Reading a nanobody interface with a Sphingobium integron gene cassette protein

The target, an integron gene cassette protein from Sphingobium: MIISFIDERFELVDTDNFRELKLAATAPLPPRMLKDQLGRIDGDHVWVGEPWFLAQPCAESHEWVGLFRQMKEYASGMGWVDSSGAIRVHIETSHDESITG

The starting nanobody: QVQLVESGGGLVQAGGSLKVSCAASGRTSSISLMAWFRQAPGKEREFVSGIARNGHAEYADSVKGRFTISRDNTKNTVSLQMDSLKPEDTAVYYCAAVSYPIFSPDDASLYQYWGQGTQVTVSS

Here is the predicted structure of the unmutated complex.
């Protein structure tokens, strides 16, 4: 599943894909937008709290919430969840791909 | 932007031990998971072991109890200690890495970066 930046808002897309979790951007995002909408910035990552995920339209489904909680439990064992319960999400920018061209 | 280089492969007798290492360079601070895969001739690439930045390790059932993965975050190096080696462990061992959380570490298609591989040969 992917956190996408659309129309100055972060939205969750590809929501049935529980195999990966990333933030996708076409350019570097303003740190204030990341902090104000998602959470604490940590280098190439942002720590996104569970309330943000549970506010997404897909969280109306009890089945989806159950699968999300299983994914978060796995992430916790891997050290990708902090003491507040926020998930460490990598910021993928297309800028990195242009360095080789 | 991450390069991976494996080392430490070689020839060893069955029951012996070998250590392979993977050095990461480039944007290594973004790496969330590093893993070892292996591929024997005529077979598909298979998961061996993975390790997260916090040191949590996972193993394929076929190597559990015999192999130990470790990570040095200061040197950006992952090592695989292989004990009680069997002829079935003969393969090219590949280092892999990914920057984002993945929840099926045994799925090779989820990994972004791959090394060139190191040959491990276990003679009977």
């Amino acid at each position: 599943m992917i956190i996408s930046f659309i129309d100055e808002r972060f939205e969750l897309v590809d929501t049935d894909n529980f195999r990966e979790l990333k933030l996708a951007a076409t350019a570097p995002l303003p740190p204030r937008m990341l902090k104000d909408q998602l959470g604490r910035i940590d280098g190439d990552h942002v720590w996104v709290g569970e309330p943000w995920f549970l506010a997404q339209p897909c969280a109306e489904s009890h089945e989806w919430v159950g699968l999300f909680r299983q994914m978060k439990e796995y992430a916790s064992g891997m050290g990708w969840v902090d003491s507040s319960g926020a998930i460490r999400v990598h910021i993928e920018t297309s800028h990195d791909e242009s360095i080789t061209g | 932007q991450v390069q991976l280089v494996e080392s430490g492969g070689g020839l060893v007798q069955a029951g012996g031990s070998l250590k392979v290492s993977c050095a990461a360079s480039g944007r290594t601070s973004s790496i969330s998971l590093m893993a070892w895969f292996r591929q024997a001739p005529g077979k598909e690439r298979e998961f061996v072991s993975g390790i997260a930045r916090n040191g949590h390790a996972e193993y394929a059932d076929s190597v559990k109890g015999r192999f130990t993965i470790s990570r040095d975050n200061t040197k950006n190096t992952v090592s695989l200690q292989m004990d009680s080696l069997k002829p079935e462990d003969t393969a090219v061992y590949y280092c892999a890495a990914v920057s984002y959380p993945i929840f099926s570490p045994d799925d090779a298609s989820l990994y972004q970066y791959w090394g060139q591989g190191t040959q491990v040969t276990v003679s009977s």

The site includes a target loop and strand running from Phe18 to Lys22, with charged Arg19 and Glu20, and a hydrophobic patch formed by Leu21, Met71, Tyr74, Ala75, Met78 and Trp80. The binder's CDR3 loop pairs backbone to backbone with target Arg19 and Leu21 and sets its Phe103 into the patch. CDR2 covers target Met78, while CDR1 reaches target Asp44, Trp80, Arg88 and Asp96.

All structures and outcomes here are computed, and none comes from an experiment. Numbering runs sequentially along each chain, without an antibody scheme. Each step alters the parent, meaning the best design so far.

What happens when the binder changes Leu33 to Arg, Ile102 to Phe and Phe103 to Tyr?

Prediction: the variant comes out far behind, and the parent stays. Binder Phe103 sits among target Leu21, Met71, Tyr74 and Trp80, while the other two positions only graze the site. Added polarity and bulk may suit this patch poorly, but the variant has no reliable placement to confirm it.

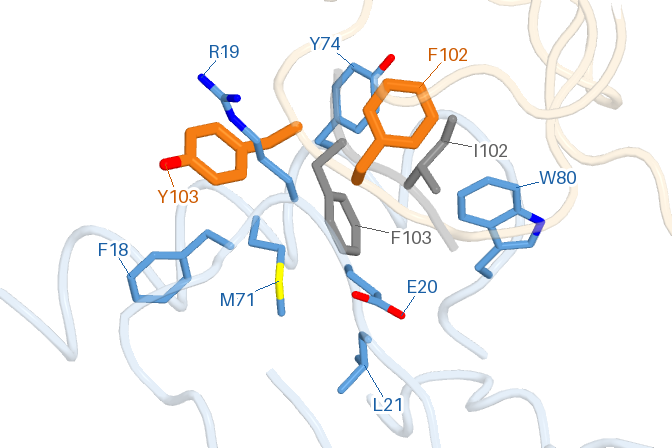
Phe103 to Tyr and Ile102 to Phe near target Leu21, Tyr74 and Trp80, with old side chains gray, new ones orange and target residues blue. In every panel, a dashed line is a polar contact in that particular model; the discussion ignores those that don't recur across predictions.

How does the binder fare with Ser30 to Asn, Ser104 to Pro and Leu110 to Ile?

Prediction: binding is expected to weaken greatly. In the parent, Ser30 touches target Asp44, and Ser104 and Leu110 meet target Arg19. Proline lacks the hydroxyl that lets Ser104 hydrogen-bond there, though the new contacts are uncertain and the cause stays open.

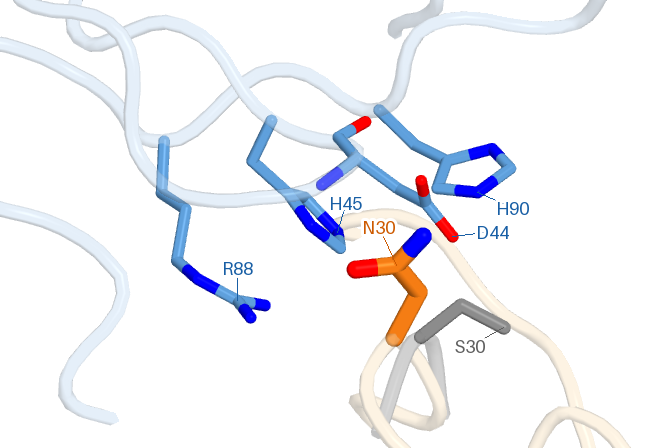
Ser30 to Asn, overlaid on the parent's pose, near target Asp44 and His45.

What about Arg27 to Ser, Asn54 to Ile and Leu110 to Ile?

Prediction: this set falls far behind. Serine cannot keep binder Arg27's salt bridge to target Asp96, and isoleucine cannot copy binder Asn54's hydrogen bond to the backbone of target Met78. Either loss could matter, as could reshaping position 110, but no dependable structure emerges.

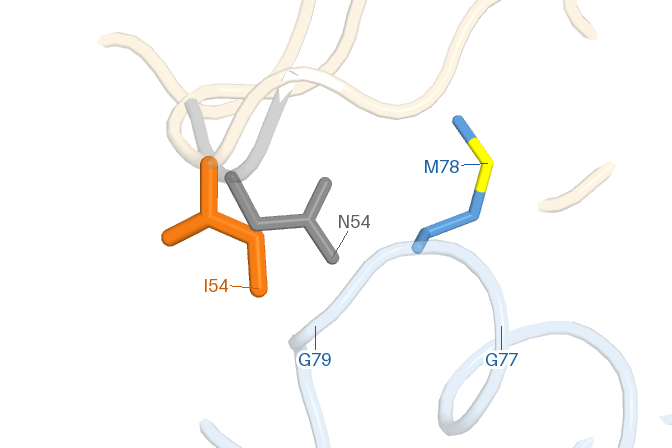
Asn54 to Ile, overlaid on the parent's pose, beside target Gly77, Met78 and Gly79.

Where do Ser32 to His, Asn54 to Ser and Tyr100 to Phe lead?

Prediction: the design comes out behind its parent. Binder Ser32, Asn54 and Tyr100 originally hydrogen-bond to target Arg88, the Met78 backbone and Glu20, respectively. A bulkier ring, a shorter reach and a missing hydroxyl could disturb these bonds, although the new arrangement is unresolved.

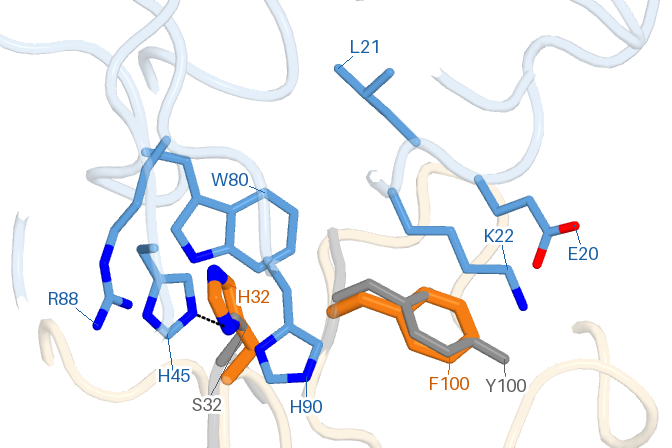
Tyr100 to Phe and Ser32 to His near target Glu20, Trp80 and Arg88.

What follows from Ser30 to Ala, Ser32 to Phe and Leu33 to Arg?

Prediction: modelled binding weakens sharply. The binder's small Ser32 lies against target Trp80, where phenylalanine may crowd the surface and cannot hydrogen-bond to target Arg88. Binder Arg33 also brings charge toward the hydrophobic patch. Both ideas rest on the parent, since the variant's position is unclear.

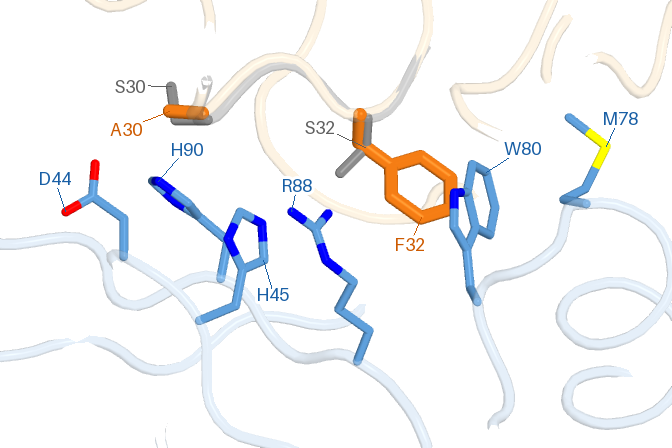
Ser32 to Phe and Ser30 to Ala, overlaid on the parent's pose, near target Asp44, Trp80 and Arg88.

How do Glu58 to Phe, Asp107 to Glu and Leu110 to Asp compare with the parent?

Prediction: they come out far behind. Phenylalanine cannot make binder Glu58's hydrogen bond to target Tyr74, and aspartate lacks the nonpolar surface that binder Leu110 lays against target Arg19. Position 107 keeps its charge. Without a trustworthy model, the effects cannot be separated.

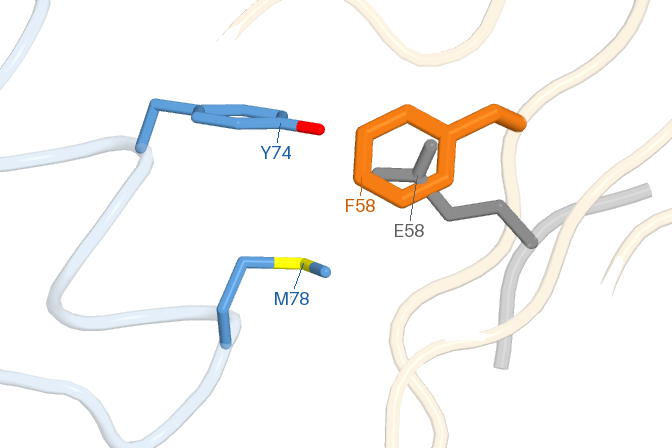
Glu58 to Phe beside target Tyr74 and Met78.

What is the effect of Tyr100 to Thr, Ile102 to Met and Asp107 to His?

Prediction: binding is computed to be much weaker. Binder Tyr100 spans target Glu20, Lys22 and Glu92, which threonine may be too short to do. Histidine removes the negative charge that binder Asp107 pairs with target Arg19. Where the new side chains settle is uncertain.

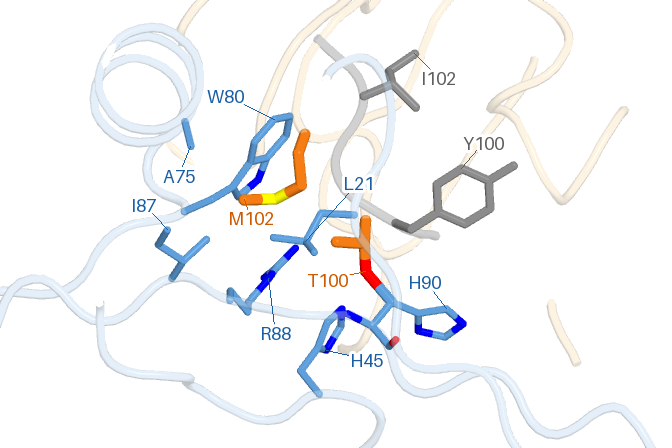
Tyr100 to Thr and Ile102 to Met with target Leu21, Trp80 and His90.

And Arg27 to Tyr, Ser29 to Arg and Leu110 to Phe?

Prediction: the parent stays far ahead. The binder gives up the charge that pairs with target Asp96, while its new Arg29 may be repelled by nearby target Arg88. A rigid ring at 110 might also fit target Arg19 poorly, but the model is too doubtful to tell.

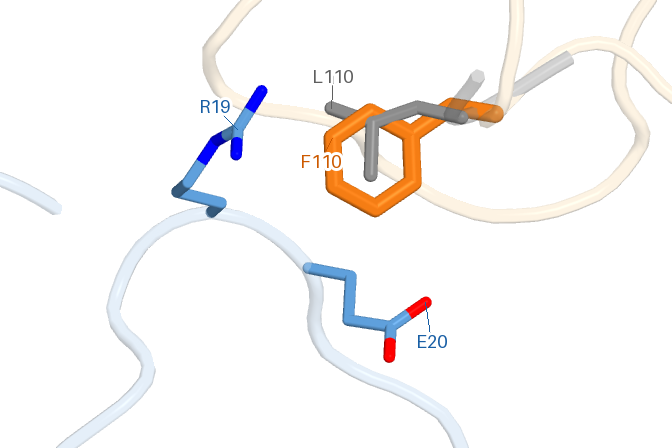
Leu110 to Phe beside target Arg19 and Glu20.

What comes of Arg27 to Gly, Tyr100 to Ile and Ile102 to Gly?

Prediction: a large weakening of binding is expected. The binder loses the groups that bond to target Asp96 and Glu20, and it finds no convincing placement. Glycines can also loosen loops, raising the cost of ordering them against a target.

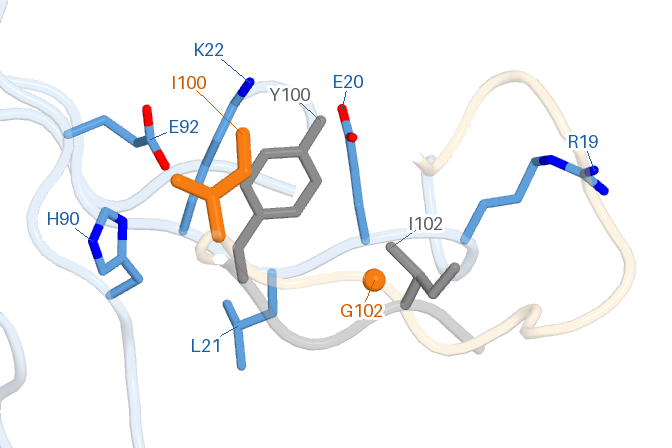
Tyr100 to Ile and Ile102 to Gly, overlaid on the parent's pose, near target Glu20, Lys22 and Glu92.

How does the design respond to Leu33 to Tyr, His56 to Arg and Ser99 to Asn?

Prediction: it comes out far ahead and becomes the parent. Binder Tyr33 rests against target Trp80, which leucine only brushed. Binder Arg56 still touches target Met78, and Asn99 keeps its backbone hydrogen bond to target His45 and its contact with His90. Elsewhere, binder Ser30 gains a hydrogen bond to target Asp44, the Ser29 backbone bonds to target Arg88, and Glu58 reaches target Met78. Fuller aromatic packing is a plausible reason, though no substitution is tested alone.

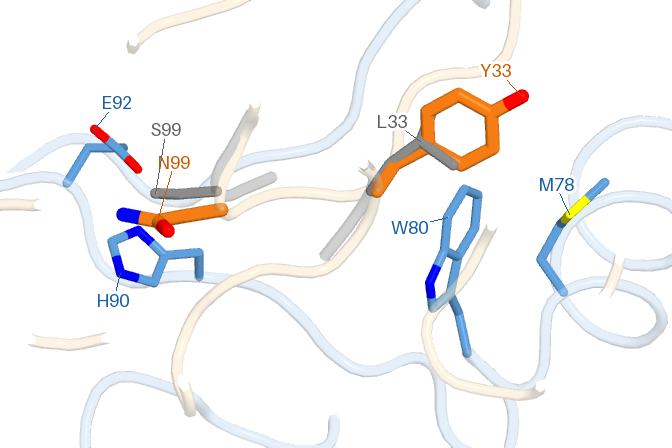
Ser99 to Asn and Leu33 to Tyr near target Met78, Trp80 and His90.

What happens with Pro101 to Asn, Ser104 to Tyr and Ser109 to Asp?

Prediction: binding is expected to strengthen greatly, and all three carry forward. Binder Asn101 retains proline's backbone pairing with target Leu21 and contact with Trp80, and its amide adds a hydrogen bond to the backbone of target Arg88. This may anchor CDR3 more firmly. Binder Tyr104 lies against target Arg19 as serine did, while Asp109 makes no lasting contact. Binder Tyr33 now also meets target Met78, although the Ser29 and Ser32 backbone bonds and Phe103's contact with target Phe18 disappear.

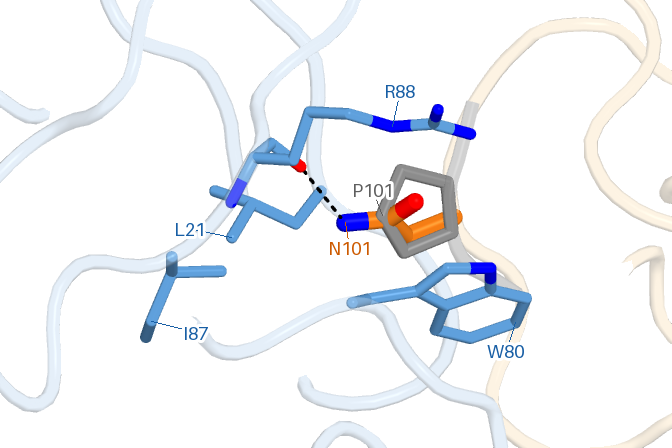
Pro101 to Asn among target Leu21, Trp80, Ile87 and Arg88.

Where do Ser32 to Asp, Asn101 to Phe and Gln112 to Asp leave the design?

Prediction: it lands far behind the parent. Phenylalanine cannot supply binder Asn101's bond to the target Arg88 backbone, and the aspartates put negative charge near target Trp80 and Glu92. These are possible causes only, as the complex is poorly defined.

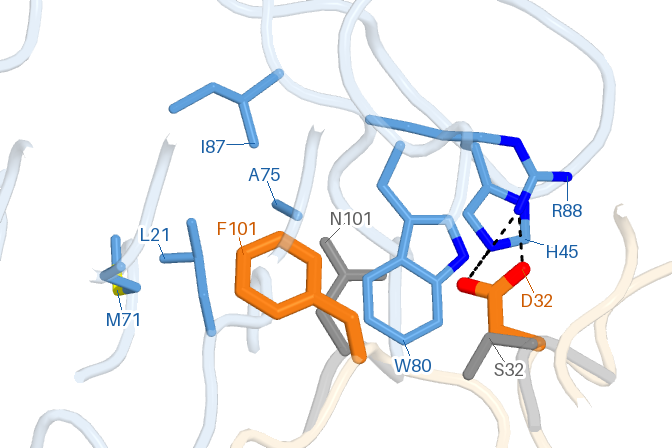
Asn101 to Phe and Ser32 to Asp near target Leu21, Trp80 and Arg88.

What about Asn54 to Trp, Arg56 to Tyr and Leu110 to Asn?

Prediction: computed binding weakens greatly. Binder Asn54 hydrogen-bonds to the backbone of target Gly77 and Met78 at a helix end, with binder Arg56 alongside. Large rings may not reproduce that fit, and Asn110 offers less nonpolar surface to target Arg19 and Glu20. The new contacts cannot be read reliably.

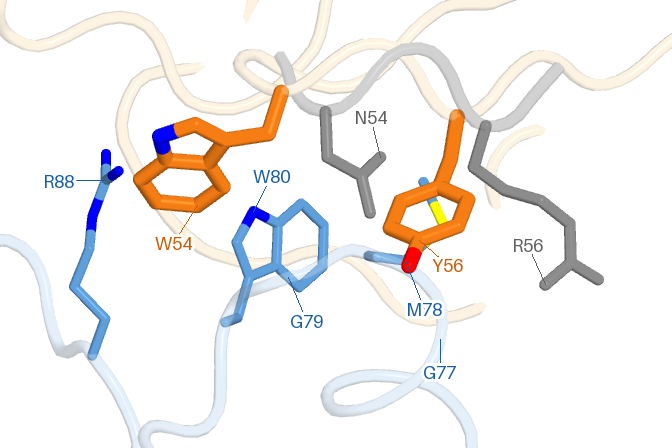
Asn54 to Trp and Arg56 to Tyr near target Gly77, Met78 and Gly79.

How do Ser32 to Gly, Phe103 to Asp and Asp107 to Phe fare?

Prediction: they finish far behind. Binder position 103 now offers a charge to the hydrophobic patch, while 107 offers a ring to target Arg19 in place of a salt bridge. Both look like chemical mismatches, and glycine also trims the surface facing target Trp80, though no firm structure shows this.

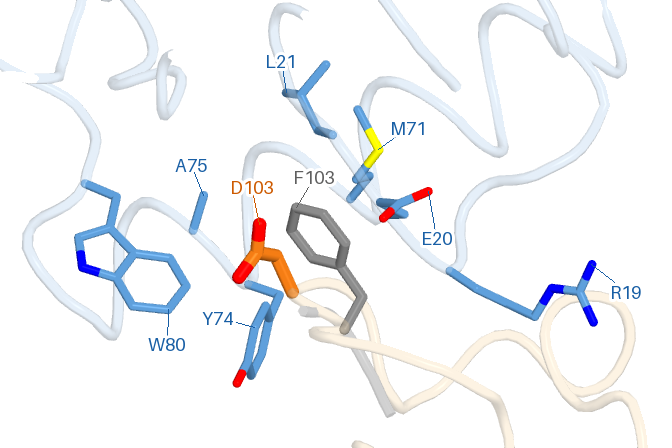
Phe103 to Asp among target Leu21, Met71, Tyr74 and Trp80.

What results from Tyr33 to Ile, Asn101 to Phe and Gln112 to Asn?

Prediction: much weaker binding is expected. The binder loses the ring covering target Met78 and Trp80 and the amide that bonds to the target Arg88 backbone. These seem likelier causes than changing binder Gln112, which only skims target Glu92, but the variant's placement is doubtful.

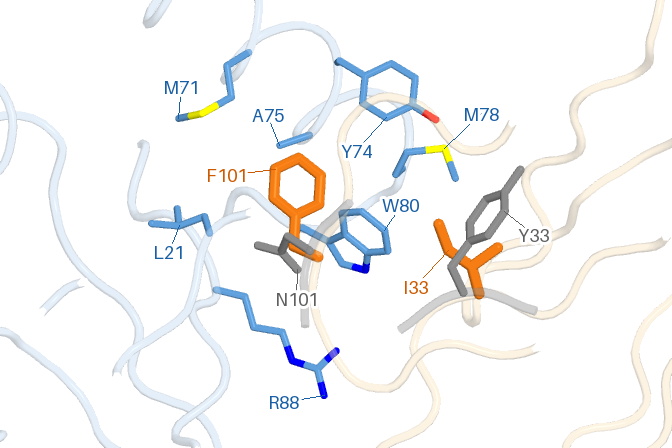
Asn101 to Phe and Tyr33 to Ile near target Met78, Trp80 and Arg88.

What do Asn101 to Thr, Leu110 to Gln and Tyr113 to Leu do?

Prediction: they put the design far behind. Binder Thr101 still bonds to the target Arg88 backbone but loses its pairing with target Leu21. Binder Gln110 trades packing for a hydrogen bond to the target Arg19 backbone, and Leu113 newly touches target Ile99. Binder Phe103 leaves target Trp80, and Ser30 loses its bond to target Asp44. The new contacts apparently cannot repay a less well seated CDR3.

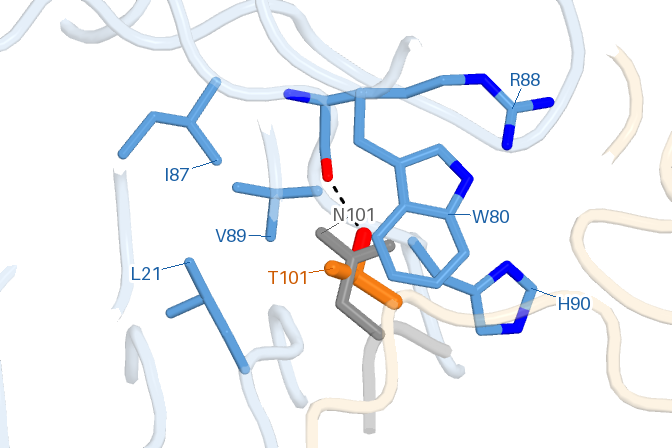
Asn101 to Thr near target Leu21, Trp80 and Arg88.

And Tyr100 to Lys, Asp107 to Glu and Ala108 to Glu?

Prediction: the variant comes out ahead and becomes the parent. Binder Lys100 still lies along target Glu20 and Lys22 and adds a salt bridge to Glu20. Binder Glu107 preserves the bridge to target Arg19, which binder Asp109 now joins, while Glu108 has no steady partner. Better charge matching probably helps. Glu107 also appeared in a losing set, a reminder that a group's outcome cannot be assigned to each member.

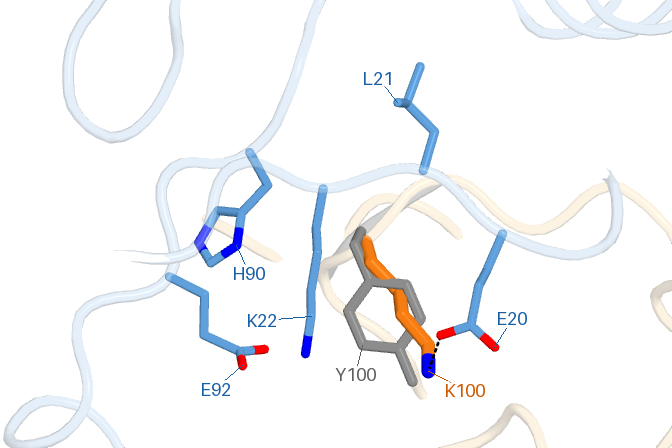
Tyr100 to Lys near target Glu20, Lys22 and Glu92.

What changes with Ser32 to Asp, Leu110 to Lys and Gln112 to Asn?

Prediction: modelled binding weakens by a wide margin. Binder Asp32 gains a salt bridge to target Arg88 and a hydrogen bond to Trp80, and binder Lys110 bridges to target Glu20. Yet leucine's packing vanishes, as do binder Tyr33's contact with target Trp80, Asn99's with target His90, and hydrogen bonds to target Glu92 and Asp44. Charges must shed water to pair, so the new bridges may be worth less than what they displace.

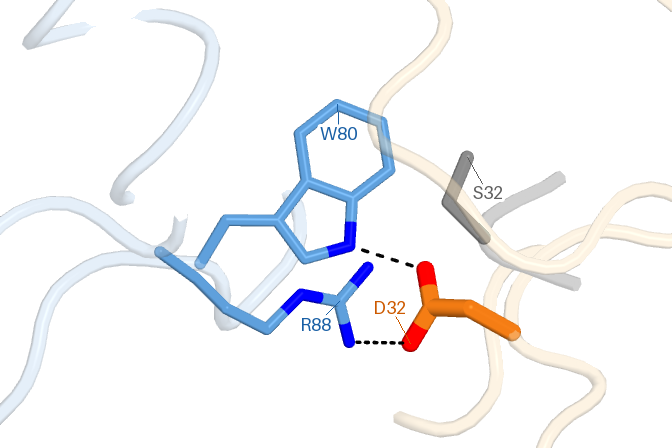
Ser32 to Asp beside target Trp80 and Arg88.

How does the binder fare with Asn54 to Ser, Ile102 to Val and Phe103 to Tyr?

Prediction: it comes out far behind. Binder Ser54 keeps the bond to the target Met78 backbone but loses the one to Gly77 and the packing against Met78 and Gly79. Binder Val102 remains marginal, and Tyr103 keeps phenylalanine's contacts. Burying its hydroxyl may add a cost that the contacts do not reveal.

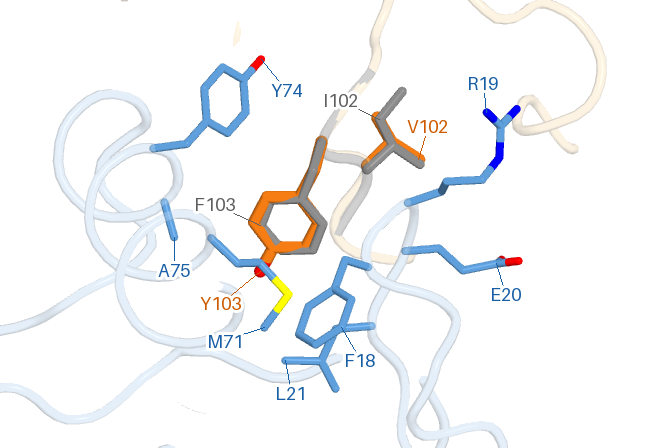
Phe103 to Tyr and Ile102 to Val near target Arg19, Leu21, Met71 and Tyr74.

The best design overall, far ahead of the start in the prediction: QVQLVESGGGLVQAGGSLKVSCAASGRTSSISYMAWFRQAPGKEREFVSGIARNGRAEYADSVKGRFTISRDNTKNTVSLQMDSLKPEDTAVYYCAAVNKNIFYPDEEDLYQYWGQGTQVTVSS

It carries Leu33 to Tyr, His56 to Arg, Ser99 to Asn, Tyr100 to Lys, Pro101 to Asn, Ser104 to Tyr, Asp107 to Glu, Ala108 to Glu and Ser109 to Asp, and its interface is modelled with confidence.

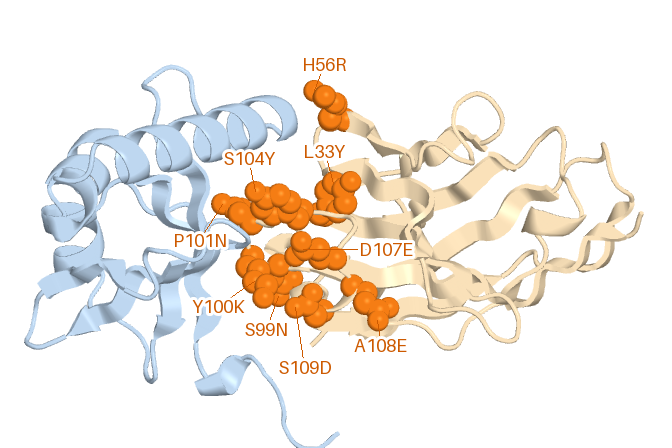
The final complex, with the target pale blue, the binder pale orange and side chains that differ from the start as orange spheres.

Because substitutions come in groups, preferences at single positions are inferences. The predictions favor a binder with Phe103 in the hydrophobic patch, an aromatic side chain at 33 over target Met78 and Trp80, and CDR3 backbone pairing with target Arg19 and Leu21. Asparagines at binder 54 and 101 suit the target's exposed backbone. Around this core, the predictions favor a positive side chain at 100 for target Glu20, acids at 107 and 109 for target Arg19, and keeping the binder's small Ser32, nonpolar Leu110, salt-bridging Arg27 and hydrogen-bonding Ser30 and Glu58. They disfavor added polarity at 103, charge at 32 or 33, bulky rings at 54 or 101, and new polar bonds gained at the expense of packing.